# Designing a nanobody against MCUb

The target is mammalian MCUb, a regulatory subunit of the mitochondrial calcium uniporter; the sequence used may represent a single domain.

Target sequence: QVLCVKLCESLKCYQAHLYSTVAPPDEVTVSYRHGLPLITLTLPSRNERCQFVVKPMLSTVGSFLQDVQNEDKGVKNAAIFTADGSEIATSTLMGFLLMNDFKLVINKITYDVQCP

Starting nanobody: EVQLVESGGGLVQPGGSLRLSCAASGRTSSINAMAWFRQAPGQEREFVAGINWSNGRTLYADSVRGRFTNSRDNSKNTLYLQMNSLRAEDTAVYYCAAITIVRDRRTGRVDFGGYWGQGTLVTVSS

Backbone model:
């Protein structure tokens, strides 16, 4: 599941934030709503802040990255690394990953993600 | 191998309290984090509360923040979940999980593996 909000100057864009926490456009954040983790990021070829709902015992790193690519075909490369720089296997369950800080790399841009 | 045994579940009225325990044994030095998950009938297992060993932070699902507290006995390998102000929607089987790190020496990639306890049932009803 994905909820996306355009990053714009008008208050109309902020009305879709009812189910999300707004973060700076260049941050990737993890939050929880109704017991489910949410990963919020700005898609590189869209001016939109998108919140990805993660099923912690079903979603893998691979399936999450595929969901990101499906939302923005401008995502050519994506991977997740440990905070110290080791690549995380795509089979890793997201529920286990999200208990740790990690790095998300999209199109060679690295985002440091802190476990809340 | 890591073994986890949960205890402390039971029947309690709304507004009541319970304390769950998770005793860890075996190769406990490999644990990177420990967490509580819960599963109600017909629902997916959801995150409740956790402790990250690498940075020491505790974290809580929004639905339990302020009501549930994780703690650990310093002298034992036992993790506790104090549950206060219980509600009917807290009814579930509660599972303890221990998250371990496995490194694939050939690729250098890291996988987070997990061990699960048997679960302990918490029923909140009037």
């Amino acid at each position: 599941q994905v909820l996306c909000v355009k990053l714009c100057e008008s208050l109309k864009c902020y009305q879709a934030h009812l189910y999300s926490t707004v973060a700076p456009p260049d941050e990737v954040t993890v939050s929880y709503r109704h017991g489910l983790p949410l990963i919020t990021l700005t898609l590189p070829s869209r001016n939109e802040r998108c919140q990805f709902v993660v099923k912690p015992m079903l979603s893998t790193v691979g399936s999450f990255l595929q969901d990101v690519q499906n939302e923005d075909k401008g995502v050519k490369n994506a991977a997740i690394f440990t905070a110290d720089g080791s690549e995380i296997a795509t089979s890793t369950l997201m529920g286990f990953l999200l208990m740790n800080d990690f790095k998300l790399v999209i199109n060679k841009i690295t985002y440091d993600v802190q476990c809340p | 191998e890591v073994q986890l045994v949960e205890s402390g579940g039971g029947l309690v009225q709304p507004g009541g309290s319970l304390r769950l325990s998770c005793a860890a044994s075996g190769r406990t030095s490999s644990i990177n984090a420990m967490a509580w998950f819960r599963q109600a009938p017909g629902q997916e297992r959801e995150f409740v509360a956790g402790i990250n060993w690498s940075n020491g932070r505790t974290l809580y699902a929004d639905s339990v923040r302020g009501r549930f507290t994780n703690s650990r006995d310093n002298s034992k390998n036992t993790l506790y979940l104090q549950m206060n102000s219980l509600r009917a929607e807290d009814t579930a089987v509660y599972y303890c999980a221990a998250i371990t790190i496995v490194r694939d020496r050939r690729t250098g990639r890291v996988d987070f593996g997990g061990y699960w306890g048997q679960g302990t049932l918490v029923t909140v009803s009037s």

The site on the target comprises a short helix from Gly95 to Met99, the loop residues flanking it, and neighbors such as Tyr32 and Met57. Numbering runs sequentially along each chain, without an antibody scheme. Each step mutates the best nanobody so far, called the template. All structures and binding outcomes here come from computation, not measurement.

## 1. What do Asn52→Thr and Gly114→Arg do?

Predicted affinity decreases, and the complex cannot be modelled reliably. In the template, CDR2's Asn52 hydrogen-bonds to target Asn100, while CDR3's Gly114 grazes target Phe96. The shorter threonine may miss that bond, or arginine may crowd the ring.

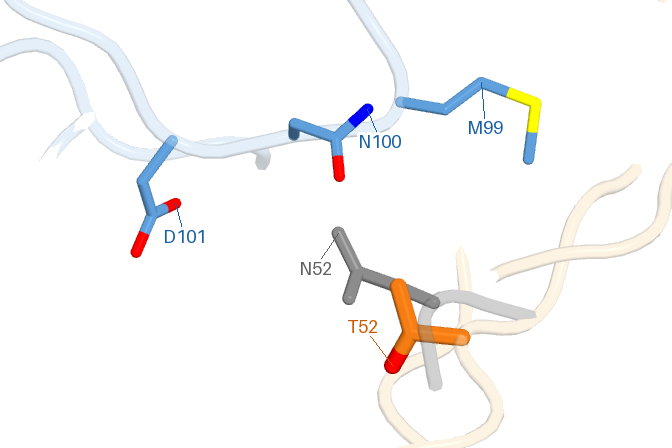
Asn52→Thr, laid onto the template's pose near target Met99, Asn100 and Asp101, with the old side chain gray, the new orange and the target blue. Each close-up shows one of several predicted models, with close polar atoms joined by dashes; the text goes by what most predictions agree on, which may be fewer bonds.

## 2. How do Arg57→Phe and Ile99→Val fare?

They are predicted to be severely damaging, leaving no dependable pose. Phenylalanine cannot reproduce CDR2 Arg57's salt bridge to target Asp101 or its hydrogen bond to the backbone of target Cys115. Valine also shortens a CDR3 side chain resting on target Phe96.

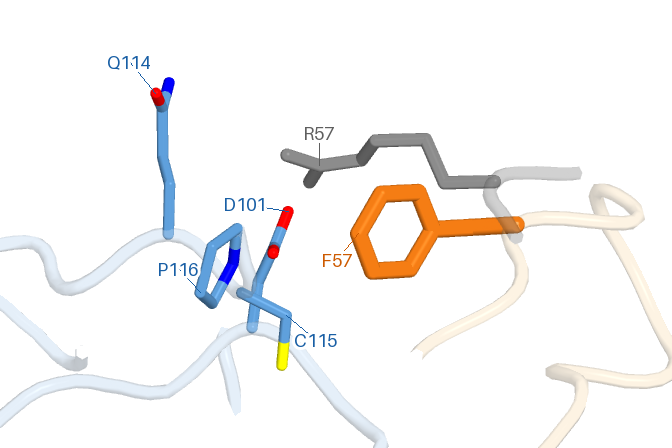
Arg57→Phe beside target Asp101, Gln114, Cys115 and Pro116.

## 3. What follows from Gly108→Thr and Phe112→Gln?

This CDR3 pair is computed to be highly unfavorable, with no trustworthy placement. Gly108 only skims the target, but Phe112 packs against target Thr92, Phe96, Leu97 and Asn100. Polar glutamine probably suits that largely hydrophobic patch poorly, though threonine may contribute.

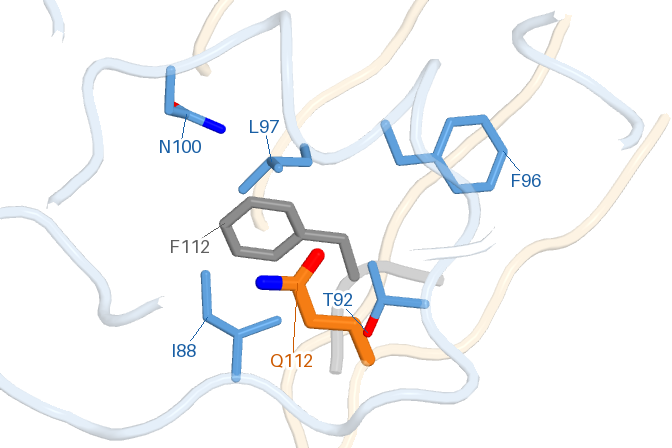
Phe112→Gln among target Ile88, Thr92, Phe96, Leu97 and Asn100.

## 4. What about Asn32→Ser with Arg57→Asp?

The variant is predicted to bind far worse, and its pose is uncertain. Serine shortens the CDR1 side chain that hydrogen-bonds to target Asn100. Aspartate reverses the charge facing target Asp101, plausibly turning attraction into repulsion.

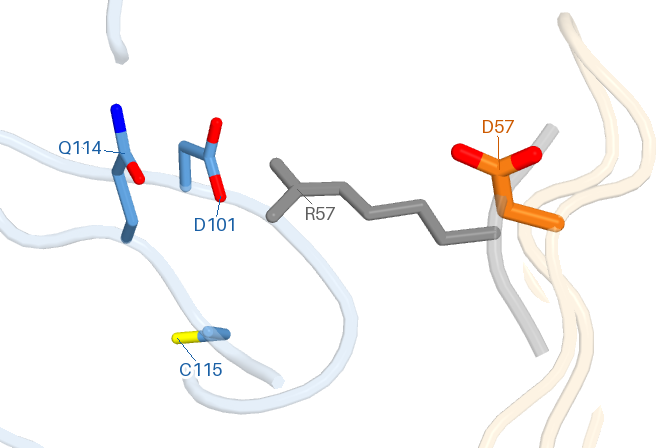
Arg57→Asp near target Asp101, Gln114 and Cys115.

## 5. Where do Asn52→Ser and Arg109→Gly lead?

Predicted affinity decreases sharply, and no reliable complex emerges. Serine may fall short of target Asn100. Glycine removes both the packing and the salt bridge that CDR3's Arg109 makes with target Glu87, and may loosen the loop.

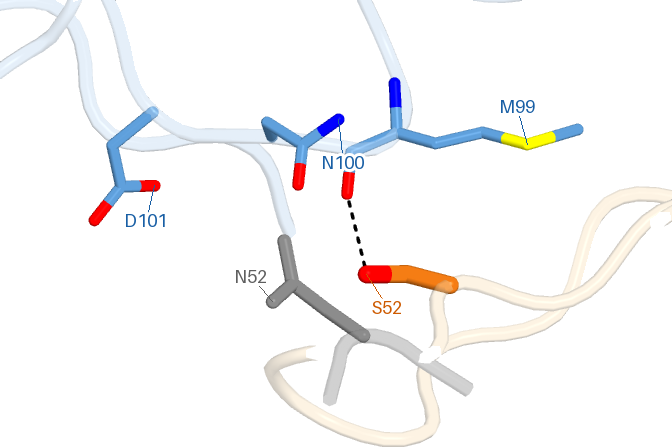
Asn52→Ser with target Met99, Asn100 and Asp101.

## 6. How do Ile51→Val and Gly108→Tyr compare with the template?

They underperform in silico. Valine in CDR2 brushes target Met99 just as isoleucine does, and tyrosine, despite its size, merely grazes target Glu87. These faint contacts do not explain the decline.

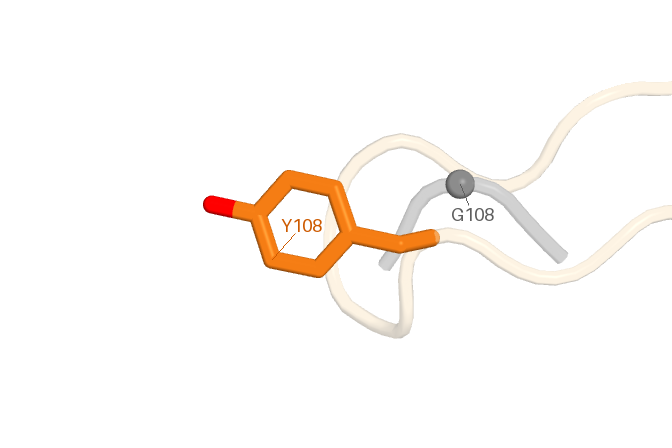
Gly108→Tyr, with no target residue close enough to draw.

## 7. What happens with Asp111→Glu and Gly113→Phe?

The pair is predicted to be advantageous and becomes the template. In CDR3, Asp111 hydrogen-bonds to target Thr92; the longer glutamate instead bonds to target Ser91 and packs on Ala89. Binder Val110 shifts from target Thr82 to Ile88. Phe113, like the glycine, hardly meets target Phe96. Glutamate's reach may help, but neither mutation is tested alone.

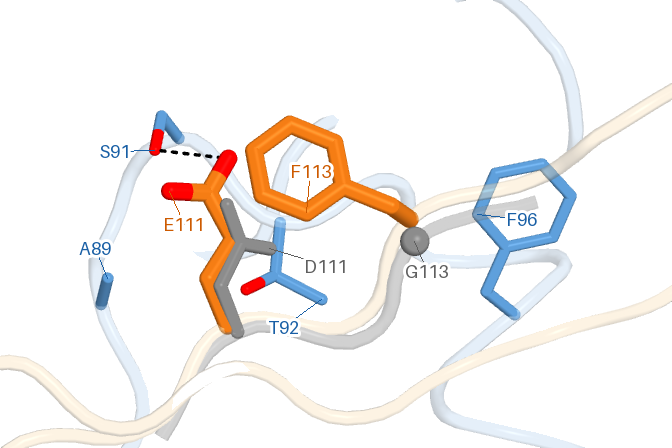
Asp111→Glu and Gly113→Phe near target Ala89, Ser91, Thr92 and Phe96.

## 8. What comes of Gly50→Ile and Glu111→His?

Together they are computed to be strongly unfavorable, with no convincing pose. CDR2's Gly50 lies at the edge of target Met99, where isoleucine may not fit. Histidine's ring may also fail to reproduce glutamate's bond to target Ser91.

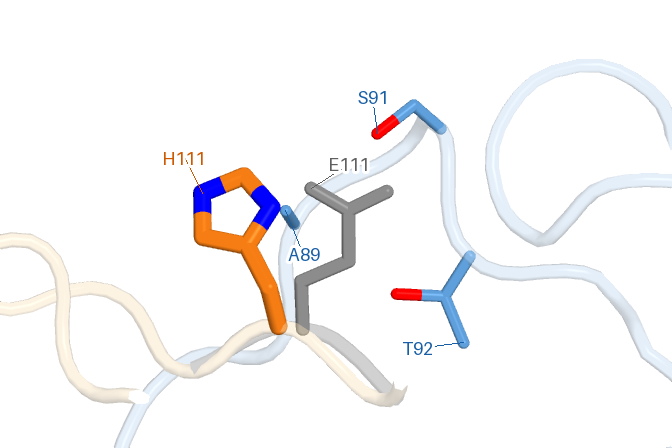
Glu111→His beside target Ala89, Ser91 and Thr92.

## 9. What is the effect of Ile99→Phe and Phe113→His?

This variant is predicted to bind worse. Binder Phe99 keeps isoleucine's contact with target Phe96 and adds target Met99, while His113 remains peripheral. However, framework Trp116 loses its packing on target Phe96, and binder Val110 slips from target Ile88 back to Thr82. The larger side chain may gain contact at its neighbors' expense.

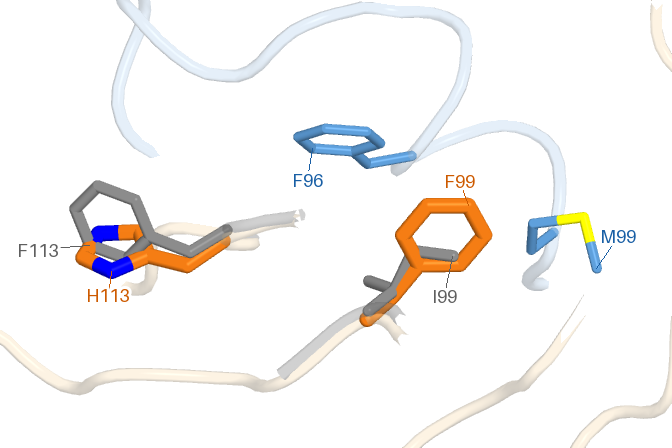
Ile99→Phe and Phe113→His with target Phe96 and Met99.

## 10. How does the nanobody respond to Gly108→Leu and Phe112→His?

It underperforms badly in silico and finds no dependable pose. The template's Phe112 lies against target Ile88, Thr92, Phe96 and Asn100. Histidine keeps a ring but is smaller and more polar, perhaps too polar here; leucine's share is unknown.

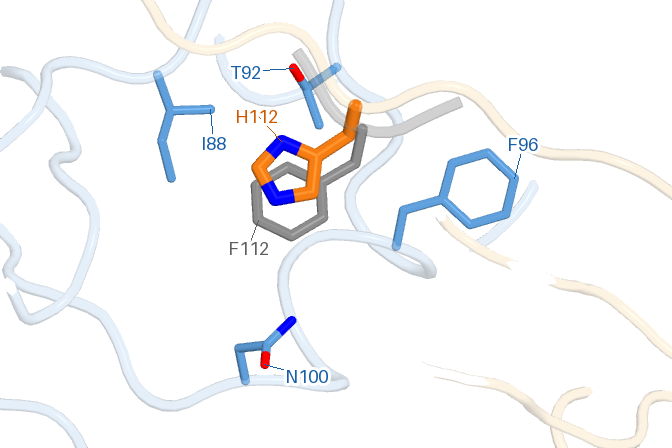
Phe112→His among target Ile88, Thr92, Phe96 and Asn100.

## 11. What do Asn52→Arg and Phe112→Leu bring?

Predicted affinity decreases. Arginine forms a salt bridge with target Asp101 but gives up asparagine's hydrogen bonds to target Asn100 and the Met99 backbone. Leucine packs on target Thr92, Phe96 and Leu97 and makes a backbone hydrogen bond to Thr92, yet loses Ile88 and Asn100. The new contacts apparently do not repay the old.

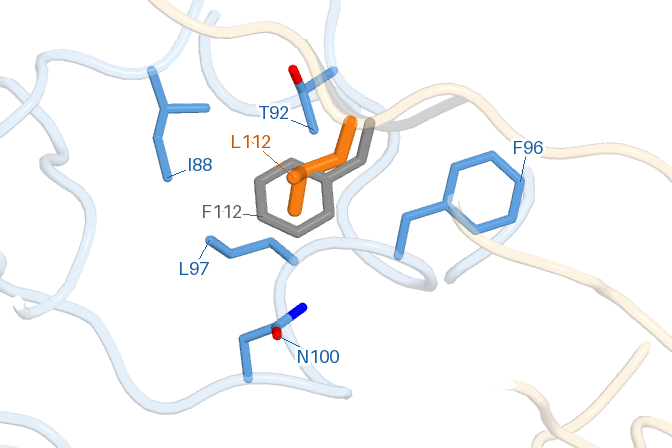
Phe112→Leu among target Ile88, Thr92, Phe96, Leu97 and Asn100.

## 12. How do Gly108→Pro and Gly114→His play out?

They are predicted to be very damaging. Proline stays marginal, His114 now packs on target Phe96, and binder Arg103 gains a salt bridge to target Asp84. Meanwhile, binder Glu111 loses its bond to target Ser91, binder Phe112 leaves target Asn100, and framework Phe47 leaves target Tyr32. Replacing flexible glycines may distort CDR3.

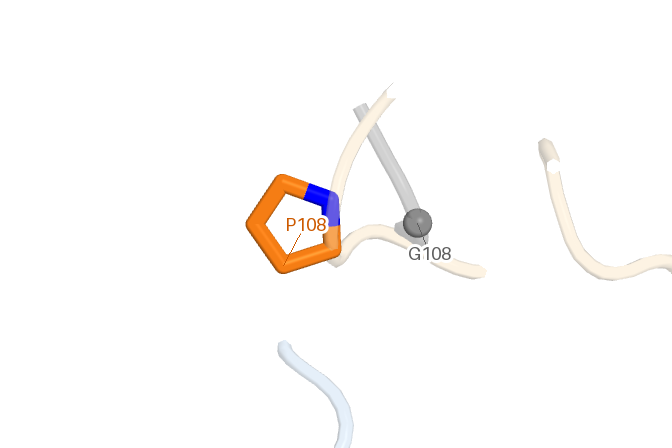
Gly108→Pro, with no target residue near enough to appear.

## 13. Do Thr58→Phe and Leu59→Met make a difference?

These CDR2 mutations are predicted to be tolerated, scarcely changing the outcome, so the template stays. Position 58 only skims target Pro116 with either side chain. Methionine preserves leucine's packing on target Met99 but drops Cys115, suggesting that the latter contact is dispensable.

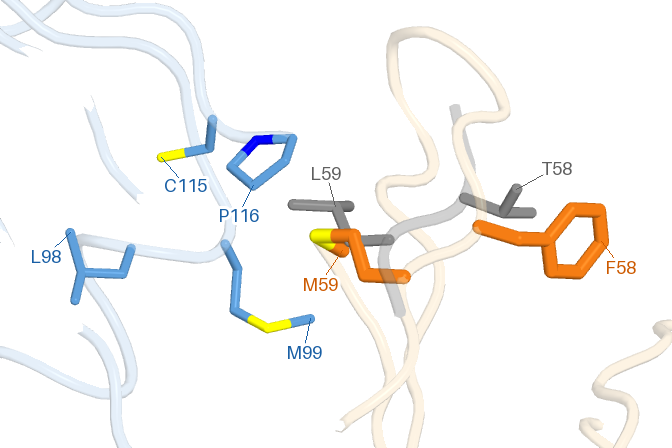
Leu59→Met and Thr58→Phe near target Leu98, Met99, Cys115 and Pro116.

## 14. What results from Asn32→Asp and Glu111→Gln?

The variant is predicted to bind much worse, with no credible pose. Both mutations preserve shape while changing charge. Aspartate cannot donate a side-chain hydrogen bond to target Asn100, and neutral glutamine may be a weaker partner for target Ser91. Either could be responsible.

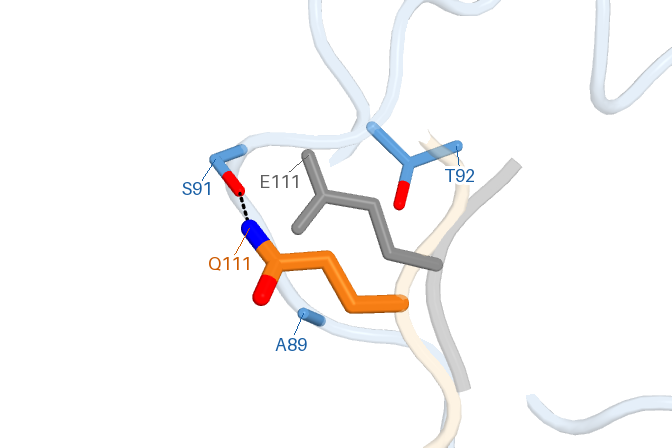
Glu111→Gln beside target Ala89, Ser91 and Thr92.

## 15. And Ala35→Met with Asn52→Asp?

This combination is computed to be deeply unfavorable, and its placement is unresolved. CDR1's Ala35 packs on target Met99, possibly leaving no room for methionine. Aspartate lacks the donor that Asn52 presumably offers to the backbone of that same target residue.

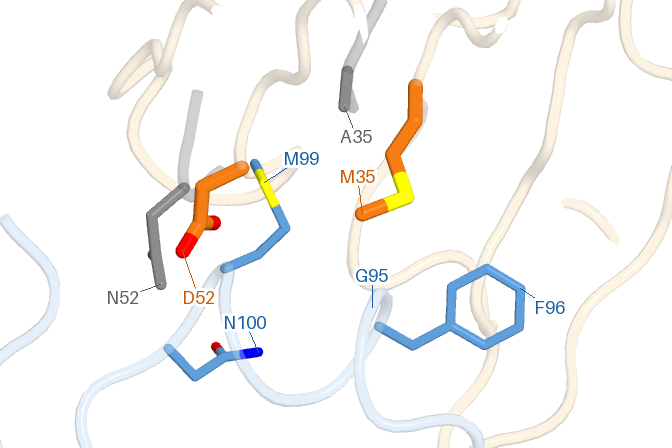
Ala35→Met and Asn52→Asp near target Gly95, Phe96, Met99 and Asn100.

## 16. What changes with Ile101→Leu and Arg109→Ile?

Predicted affinity increases, and both mutations enter the template. Isoleucine gives up arginine's salt bridge with target Glu87 but still packs there and adds Ala89. Binder Val110 moves from target Ile88 to Thr82. Packing may matter more than charge at position 109, although binder position 101, without steady target contact before or after, could act through CDR3's shape.

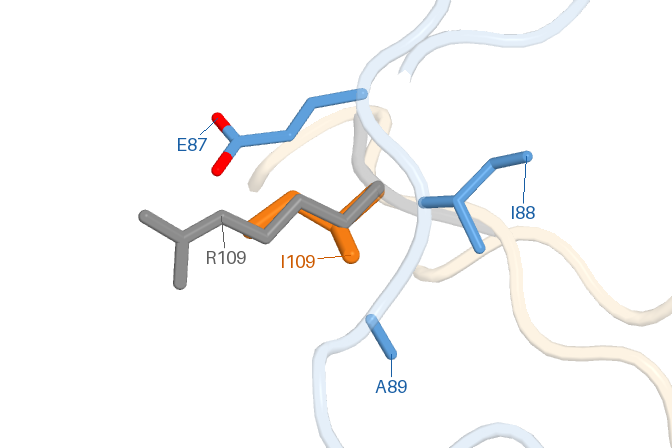
Arg109→Ile against target Glu87, Ile88 and Ala89.

## 17. How do Arg57→Asn and Val110→Ile turn out?

They are predicted to bind far worse. Ile110 retains valine's packing on target Thr82 and its backbone bonds to Glu87 and Ala89, adding contact with Ser86 and Ile88. Binder Leu59 also reaches target Tyr32. Asn57, however, loses the salt bridge to target Asp101 and holds no steady contact, the likelier cause of the drop.

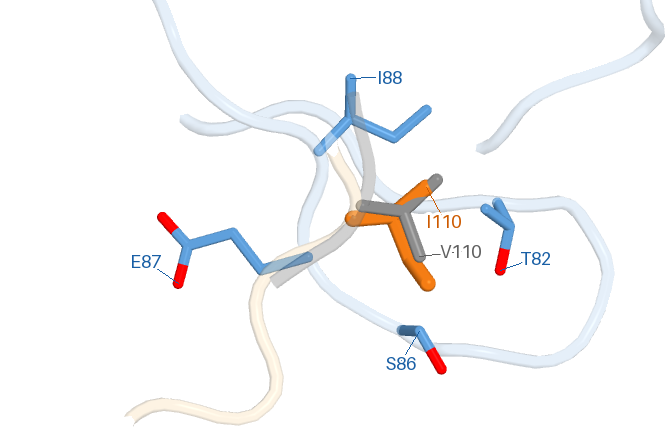
Val110→Ile among target Thr82, Ser86, Glu87 and Ile88.

## What does MCUb want from a binder?

The best design comes from step 16 and carries Ile101→Leu, Arg109→Ile, Asp111→Glu and Gly113→Phe. It far outperforms the starting nanobody in silico, with moderate confidence in its modelled interface.

Final nanobody: EVQLVESGGGLVQPGGSLRLSCAASGRTSSINAMAWFRQAPGQEREFVAGINWSNGRTLYADSVRGRFTNSRDNSKNTLYLQMNSLRAEDTAVYYCAAITLVRDRRTGIVEFFGYWGQGTLVTVSS

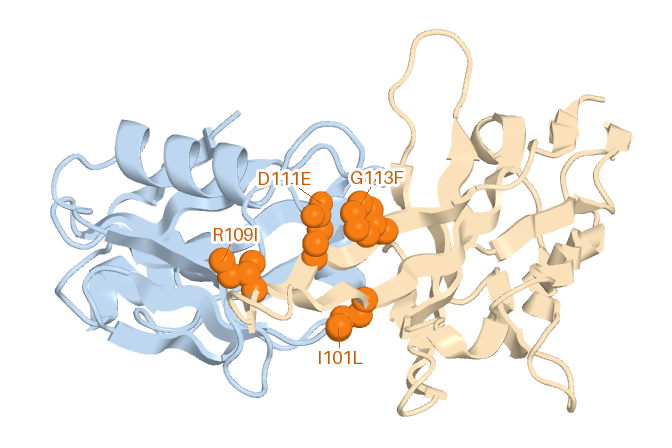
The final complex, with the target pale blue, the nanobody pale orange and the changed side chains as orange spheres.

Because mutations come in pairs, individual preferences remain inferences. The predictions favor hydrophobic cover for the target's helix: binder Phe112, Ile99 and Trp116 against target Phe96, and binder Ala33, Ala35, Phe47 and Leu59 around target Met99. They favor amides at binder positions 32 and 52 for target Asn100, and arginine at 57 for target Asp101. Along the target's Glu87–Ser91 stretch, they favor binder Ile109 for packing, Val110 for backbone pairing and Glu111 for hydrogen bonding.

The predictions argue against polar replacements for binder Phe112, removing Arg57's positive charge, and adding bulk at Ala35 or at glycines 50, 108 and 114. Above all, they discourage gaining new contacts at the cost of those around target Asn100 and Asp101.